# Editing a nanobody against a CRM domain protein

How can a binder cover a surface where greasy and polar groups lie side by side? The target, a CRM domain-containing protein from Verrucomicrobiota, offers helices and loops that mix leucines with acidic residues, glutamines and threonines. Burying hydrocarbon is generally favorable, but polar groups stripped of water need new partners.

The target sequence, which may be one domain of the protein: MSAPLTTRQICDLRGRAQRLEAVLKLGKLGITDGFLKSVNEALDQHELIKIKFADLKDQKRELAPQLATLTTSTLVTLIGNVAVLYRQQADPEKRKVDLD

The starting binder, a nanobody of 116 residues: EVQLVESGGGLVQAGGSLRLFCAASGFTVSDSLMAWLRQAPGKRREWVALINSGGNTVYADSVKDRFTISRDNAKNTVSLQMNSLKPEDTAIYFCARGSLLAPDLWGQGTQVTVSS

Backbone model:
Amino acid sequence: MSAPLTTRQICDLRGRAQRLEAVLKLGKLGITDGFLKSVNEALDQHELIKIKFADLKDQKRELAPQLATLTTSTLVTLIGNVAVLYRQQADPEKRKVDLD
Amino acid sequence: EVQLVESGGGLVQAGGSLRLFCAASGFTVSDSLMAWLRQAPGKRREWVALINSGGNTVYADSVKDRFTISRDNAKNTVSLQMNSLKPEDTAIYFCARGSLLAPDLWGQGTQVTVSS
Repeated sequence: MSAPLTTRQICDLRGRAQRLEAVLKLGKLGITDGFLKSVNEALDQHELIKIKFADLKDQKRELAPQLATLTTSTLVTLIGNVAVLYRQQADPEKRKVDLD
Repeated sequence: EVQLVESGGGLVQAGGSLRLFCAASGFTVSDSLMAWLRQAPGKRREWVALINSGGNTVYADSVKDRFTISRDNAKNTVSLQMNSLKPEDTAIYFCARGSLLAPDLWGQGTQVTVSS
């Protein structure tokens, strides 16, 4: 139900993400049920997260959009071997990222 | 016993349609990341479509808009509707559970042959 992010919002998120550390690393097993659970938990906690491709770098352009789709999140950017995902926390009291 | 059994394969003319079925036993498909993969003669196994526990689906570019993965939770099955079939779709099709690239469970496979 969430409205798509505007270009301005995407740029804002990209800027905020520059200062973040990667919270998860995608390994050689790729996208698994366990990994998806970890990503969903991190999105619930932080809303804006970095995921580093520790393996499968040659498939990053395919895997990063799949990861966003499978977690119902937005792929903010893919720079180098790092994907930035955003998903607004459903509980307004737990939200940490303020987008106008 | 945990297993996957594919069915519905066969010979079909180019442009035709075919629906594959995957019956799961020993686990619940709606709790798992489920996929269809295929392997053509002399080629590496490649993923085709997947569906996660939340019902989100992704497709390989080569089958996007022609194939639809779905599941029937009451029957504990996953299916693949294949439309506008091409000779290039000829392969053994496998139902799989788990990872996109390293599934932890496969079926025996079902042959799909598309004649020109």

All structures and binding effects here are computed, and however plausible, none has been measured. Numbering is sequential along each chain, rather than by an antibody scheme. Each trial is compared with the baseline, the best design so far, which at first is the starting nanobody.

## Leu50Tyr

The binder's Leu50, in CDR2, only grazes the target's Leu70. What happens when it becomes tyrosine?

Predicted affinity is lower, and the edit is dropped. The variant has no reliable pose, so its contacts are unknown. A rigid aromatic ring may be hard to accommodate here.

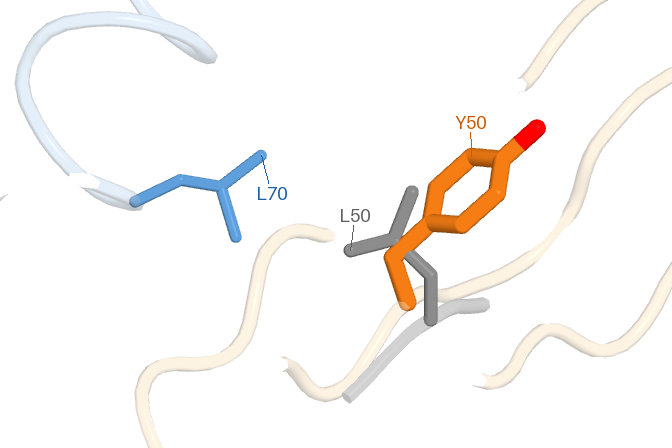
Leu50Tyr beside the target's Leu70, with the old side chain gray, the new one orange and target residues blue. The close-ups each come from a single predicted structure, whose polar contacts are dashed; the text counts only contacts that most of the models share.

## Leu101Arg

In CDR3, the binder's Leu101 rests against Leu56 in a target loop. How does arginine compare?

Predicted affinity is essentially unchanged, so leucine stays. Arg101 lies against the target's Leu29 and Leu56 and hydrogen-bonds to its Gln59, while the binder's Leu33 picks up the target's Leu36. The cost of partly burying a charge may cancel these gains.

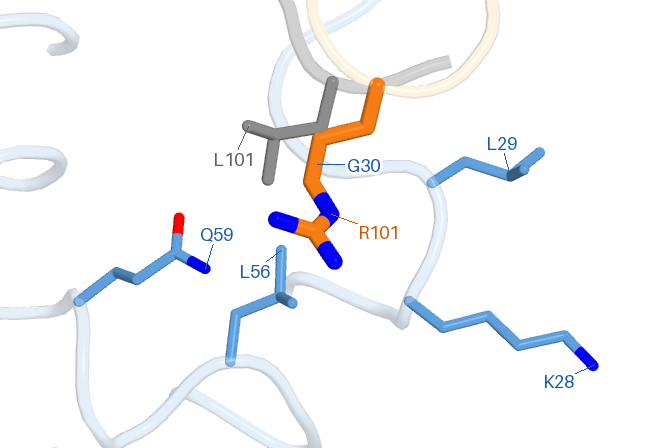
Leu101Arg with the target's Lys28, Leu29, Gly30, Leu56 and Gln59.

## Leu33Phe

The binder's Leu33, in CDR1, makes a backbone hydrogen bond to the target's Asp33. What does phenylalanine do here?

The edit is predicted to destabilize the complex and is set aside. No trustworthy pose emerges. Phenylalanine could make the same backbone bond, so the shape of its side chain is the likelier problem.

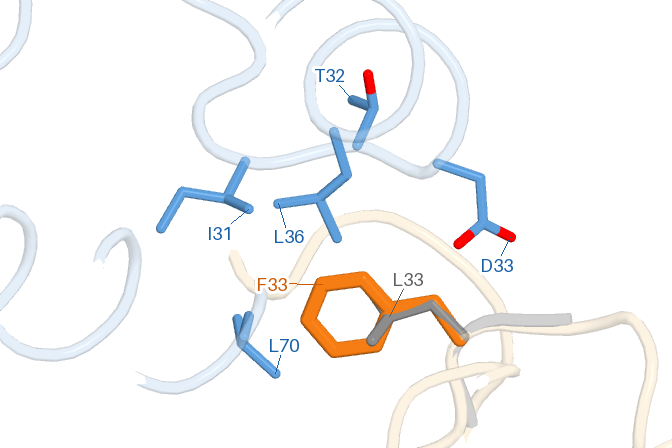
Leu33Phe with the target's Ile31, Thr32, Asp33, Leu36 and Leu70.

## Ser99Leu

The binder's Ser99, in CDR3, hydrogen-bonds to the backbone of the target's Leu29. How does leucine fare in its place?

Predicted affinity is lower, so serine remains. The variant's placement is uncertain, but leucine adds bulk and has no hydroxyl, which probably suits an exposed stretch of backbone poorly.

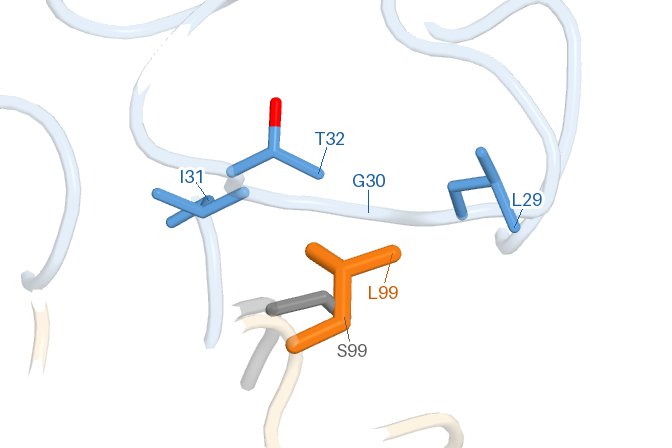
Ser99Leu laid onto the earlier design's pose, with the target's Leu29, Gly30, Ile31 and Thr32.

## Val58Ala

The binder's Val58, in CDR2, sits against Gln66 and Thr69 on a target helix. What follows from trimming it to alanine?

This is predicted to destabilize the complex, and the baseline stands. No dependable pose is found. A lone methyl group is presumably too short to cover the helix as valine does.

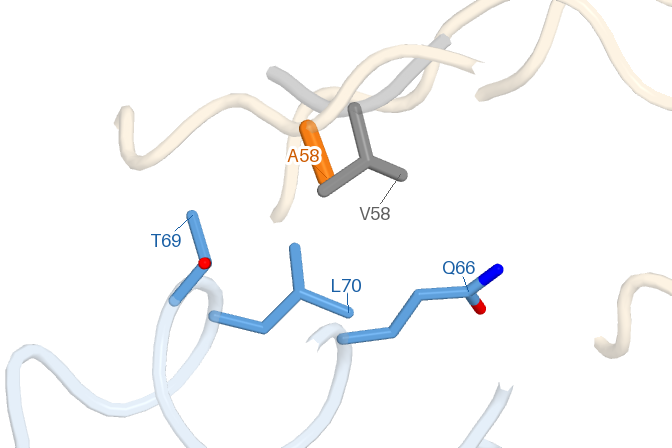
Val58Ala with the target's Gln66, Thr69 and Leu70.

## Ser32Arg

The binder's Ser32, in CDR1, just brushes the target's Asp33. What is the effect of arginine?

Predicted affinity is higher, and Ser32Arg enters the baseline. Arg32 lies along Asp33 and forms a salt bridge with it, so reach and opposite charge probably account for the gain.

Other contacts shift too. The binder's Leu33 meets the target's Leu36, Leu101 meets the target's Leu29, and Gly98 forms a hydrogen bond with Asp33, backbone to backbone. Ser99 loses its bond to Leu29.

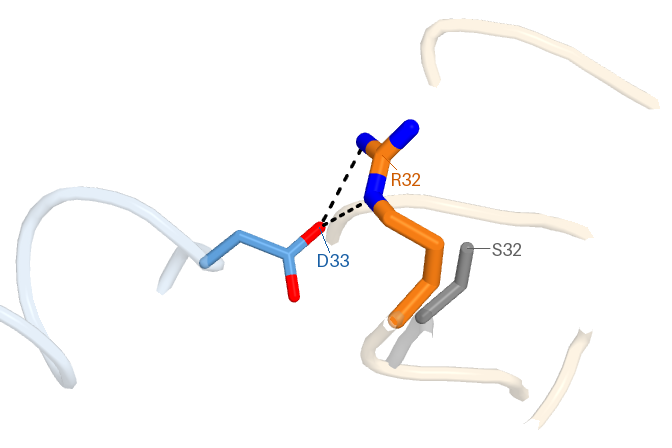
Ser32Arg with the target's Asp33.

## Gly98His

The binder's Gly98, in CDR3, now shares that backbone hydrogen bond with the target's Asp33. What happens when it becomes histidine?

The variant's predicted affinity is lower, and glycine is kept. The nanobody adopts a different pose, with His98 touching and hydrogen-bonding to the target's Thr69. The original arrangement may leave no room for the ring.

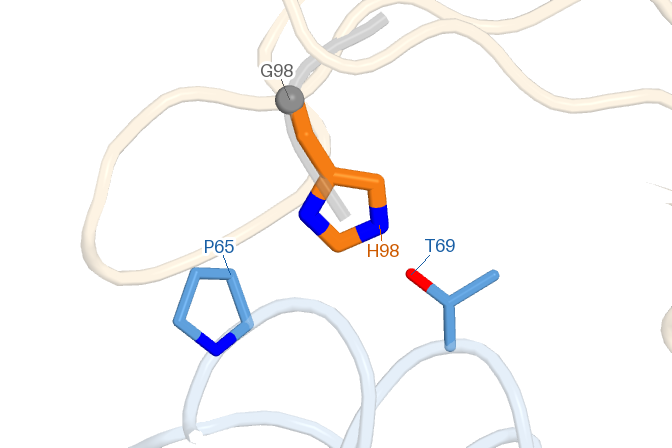
Gly98His with the target's Pro65 and Thr69, the old binder laid onto the new pose.

## Leu33Glu

In this baseline, the binder's Leu33 lies against the target's Thr32 and Leu36 and keeps its backbone bond to Asp33. How is glutamate received?

It is predicted to destabilize the complex severely and is discarded. There is no reliable pose to inspect, but the edit would put negative charge beside both a leucine and an aspartate. Given the phenylalanine result, the position seems to need leucine's shape as well as its nonpolar character.

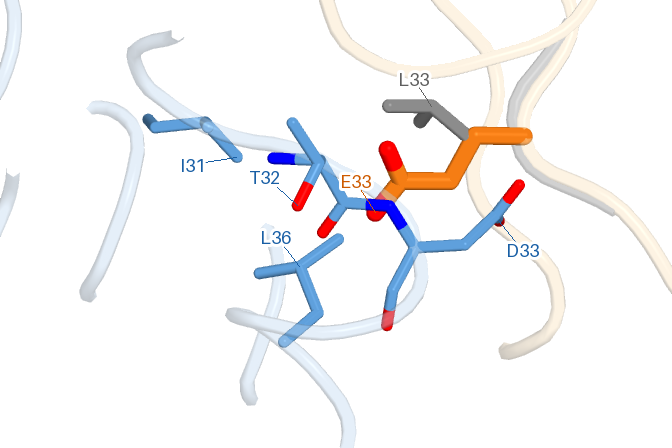
Leu33Glu laid onto the earlier design's pose, with the target's Ile31, Thr32, Asp33 and Leu36.

## Arg32Asn

The binder's Arg32 leans on the target's Asp33 and forms a salt bridge with it. What changes with asparagine?

Predicted affinity is much lower, so arginine stays. The variant cannot be placed with confidence. Asparagine, like the original serine, is short and neutral, which suggests that polarity alone cannot replace a long, positive side chain.

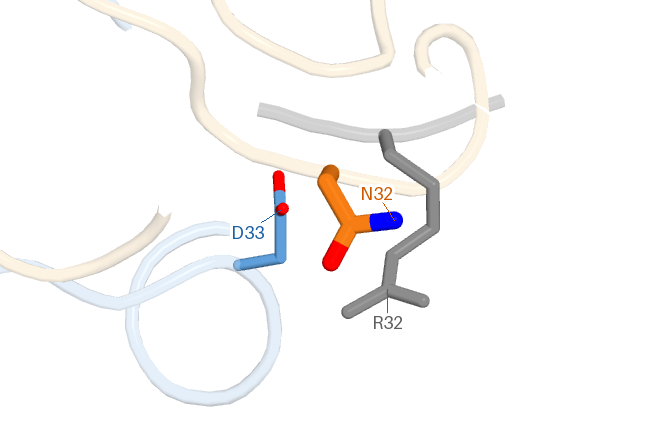
Arg32Asn with the target's Asp33.

## Leu100Tyr

The binder's Leu100, in CDR3, makes only glancing contact with the target's Ile31. What does tyrosine do at this position?

It is predicted to stabilize the complex greatly, and the baseline now carries Ser32Arg + Leu100Tyr. Tyr100 rests on the target's Gln66 and hydrogen-bonds to it. A flat ring tipped with a hydroxyl probably suits glutamine, which offers both a surface and a polar amide.

Elsewhere, the binder's Leu33 reaches the target's Leu70, and Ser99 regains its bond to the backbone of Leu29. Gly98 gives up its bond to the target's Asp33, and Leu101 its contact with Leu29.

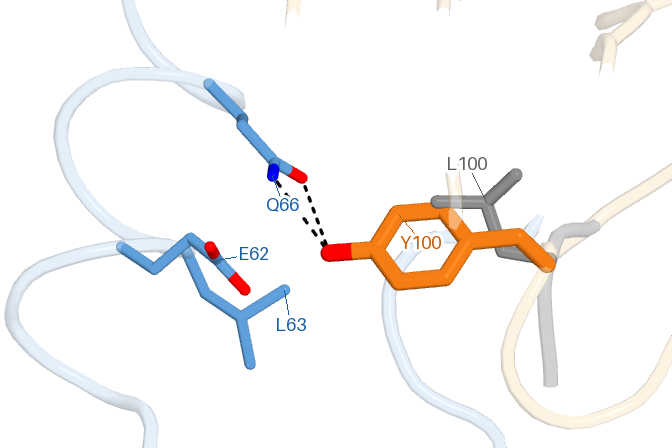
Leu100Tyr with the target's Glu62, Leu63 and Gln66.

## Val58Ala with Tyr100 present

The binder's Val58 now sits against the target's Thr69 and Leu70. How does alanine fare in this setting?

Predicted affinity is again lower, and valine is retained. Ala58 hardly reaches Thr69, and the binder's Leu33 loses contact with Leu70. Valine's branches appear to fill out a nonpolar cluster around that target leucine.

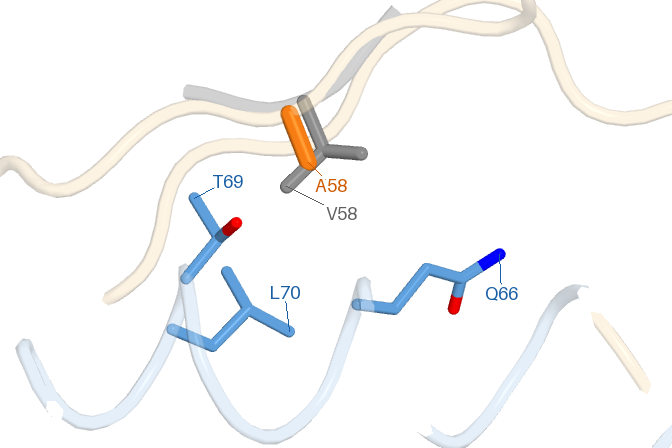
Val58Ala with the target's Gln66, Thr69 and Leu70.

## Ser99Ala

The binder's Ser99 hydrogen-bonds to the backbone of the target's Leu29 and touches Thr32. What comes of removing its hydroxyl with alanine?

The edit is predicted to destabilize the complex and is not kept. Ala99 still touches Thr32, but the hydrogen bond is gone. With size so little changed, that bond is the likely difference.

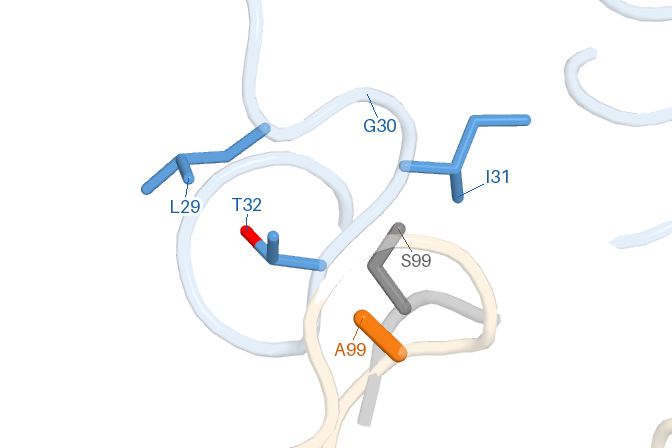
Ser99Ala with the target's Leu29, Gly30, Ile31 and Thr32.

## Leu50Trp

The binder's Leu50 skims the target's Gln66 and Leu70. What happens with tryptophan there?

Predicted affinity is far lower, and leucine remains. Trp50 does press against the target's Ile31 and Leu70, and the binder's Leu33 gains Thr32. However, Leu33 comes off Leu70, Ser99 off Thr32, and Tyr100 no longer rests on Gln66. As may be true of tyrosine at position 50, the large ring seems to disturb its neighbors' fit.

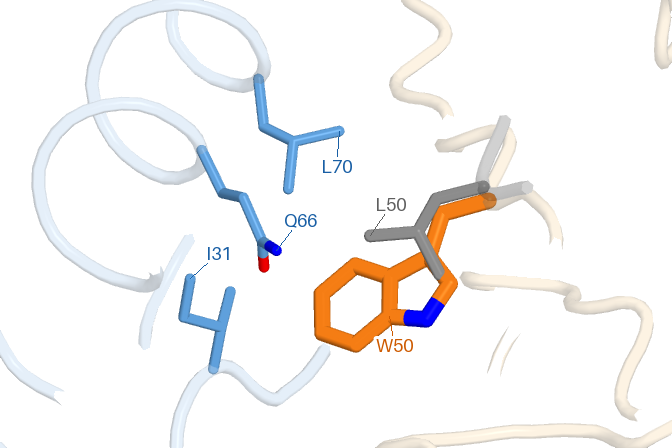
Leu50Trp with the target's Ile31, Gln66 and Leu70.

## Ser99Gly

The binder's Ser99 still engages the target's Thr32 and the backbone of Leu29. What if glycine takes its place?

A large destabilization is predicted, and the baseline holds. No convincing pose results. Glycine removes the hydroxyl along with the rest of the side chain, and may also loosen CDR3.

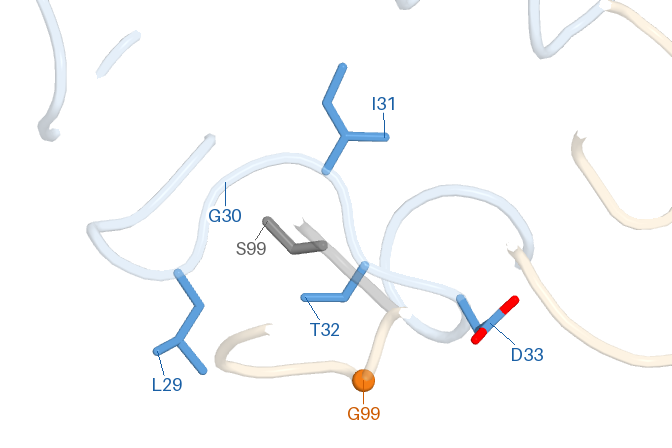
Ser99Gly laid onto the earlier design's pose, with the target's Leu29, Gly30, Ile31, Thr32 and Asp33.

## Val58Gln

The binder's Val58 covers the target's Thr69 and Leu70. How does the longer, polar glutamine compare?

Its predicted affinity is much lower, so it is passed over. Gln58 lies against the target's Gln66 and Thr69, leaving Leu70, and gains no hydrogen bond to the target. Alongside the alanine trials, this suggests a need for a compact nonpolar group large enough to cover the helix.

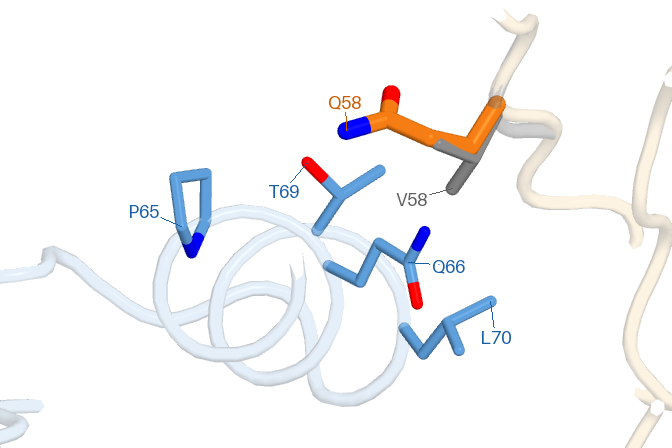
Val58Gln with the target's Pro65, Gln66, Thr69 and Leu70.

## Ser99Gln

The binder's Ser99 bonds to the backbone of the target's Leu29 and contacts Thr32. What is the effect of glutamine, another hydrogen-bonding residue?

It is predicted to destabilize the complex strongly, and serine stays. Gln99 touches the target's Ile31 and Thr32 but misses the bond to Leu29. The binder's Val58 gains contact with the target's Gln66, while Tyr100 loses both its packing and its hydrogen bond there. Across the variants tried, position 99 appears to need small size and a hydroxyl together.

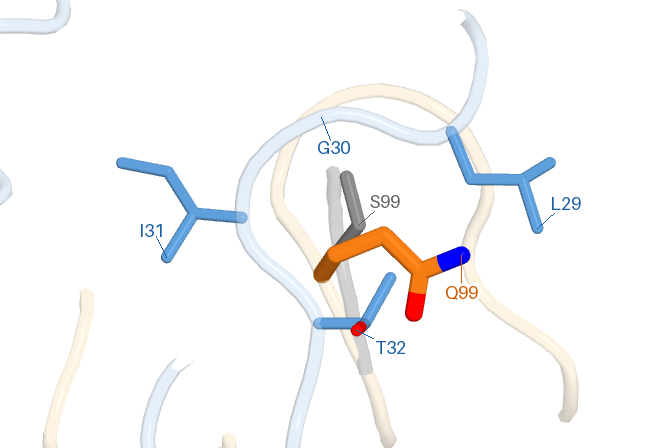
Ser99Gln with the target's Leu29, Gly30, Ile31 and Thr32.

## The resulting design

The best design overall is Ser32Arg + Leu100Tyr, with much higher predicted affinity than the start and a confidently modelled interface.

Its sequence: EVQLVESGGGLVQAGGSLRLFCAASGFTVSDRLMAWLRQAPGKRREWVALINSGGNTVYADSVKDRFTISRDNAKNTVSLQMNSLKPEDTAIYFCARGSYLAPDLWGQGTQVTVSS

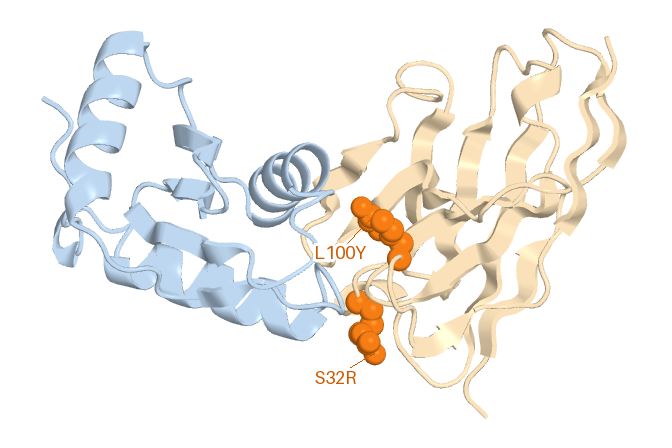
The whole final complex, with the target pale blue, the binder pale orange and the side chains that differ from the start as orange spheres.

## What does this target want from a binder?

The predictions favor a long, positive side chain at binder position 32, facing the target's Asp33, and tyrosine at 100, facing its Gln66. Both replace residues that scarcely met the target. They also favor aliphatic cover around the target's Leu36, Thr69 and Leu70, from leucine at binder position 33 and valine at 58. Beside the target's Leu29 loop, they prefer a small hydroxyl at 99, with glycine at 98. At 101, leucine and arginine serve about equally.

Several binder residues contribute contacts but remain untested. The framework's Trp47 meets the target's Glu62 and Gln66, Asn52 and Asn56 gather at its Leu70, Asn56 also bonds to its Thr72, and Ala102 rests on its Leu29.

The predictions argue against aromatic rings at binder positions 33, 50 and 98, negative charge at 33, short neutral residues at 32, a smaller or polar residue at 58, and any of the tested replacements for Ser99. They favor new contacts that leave the key neighboring ones intact.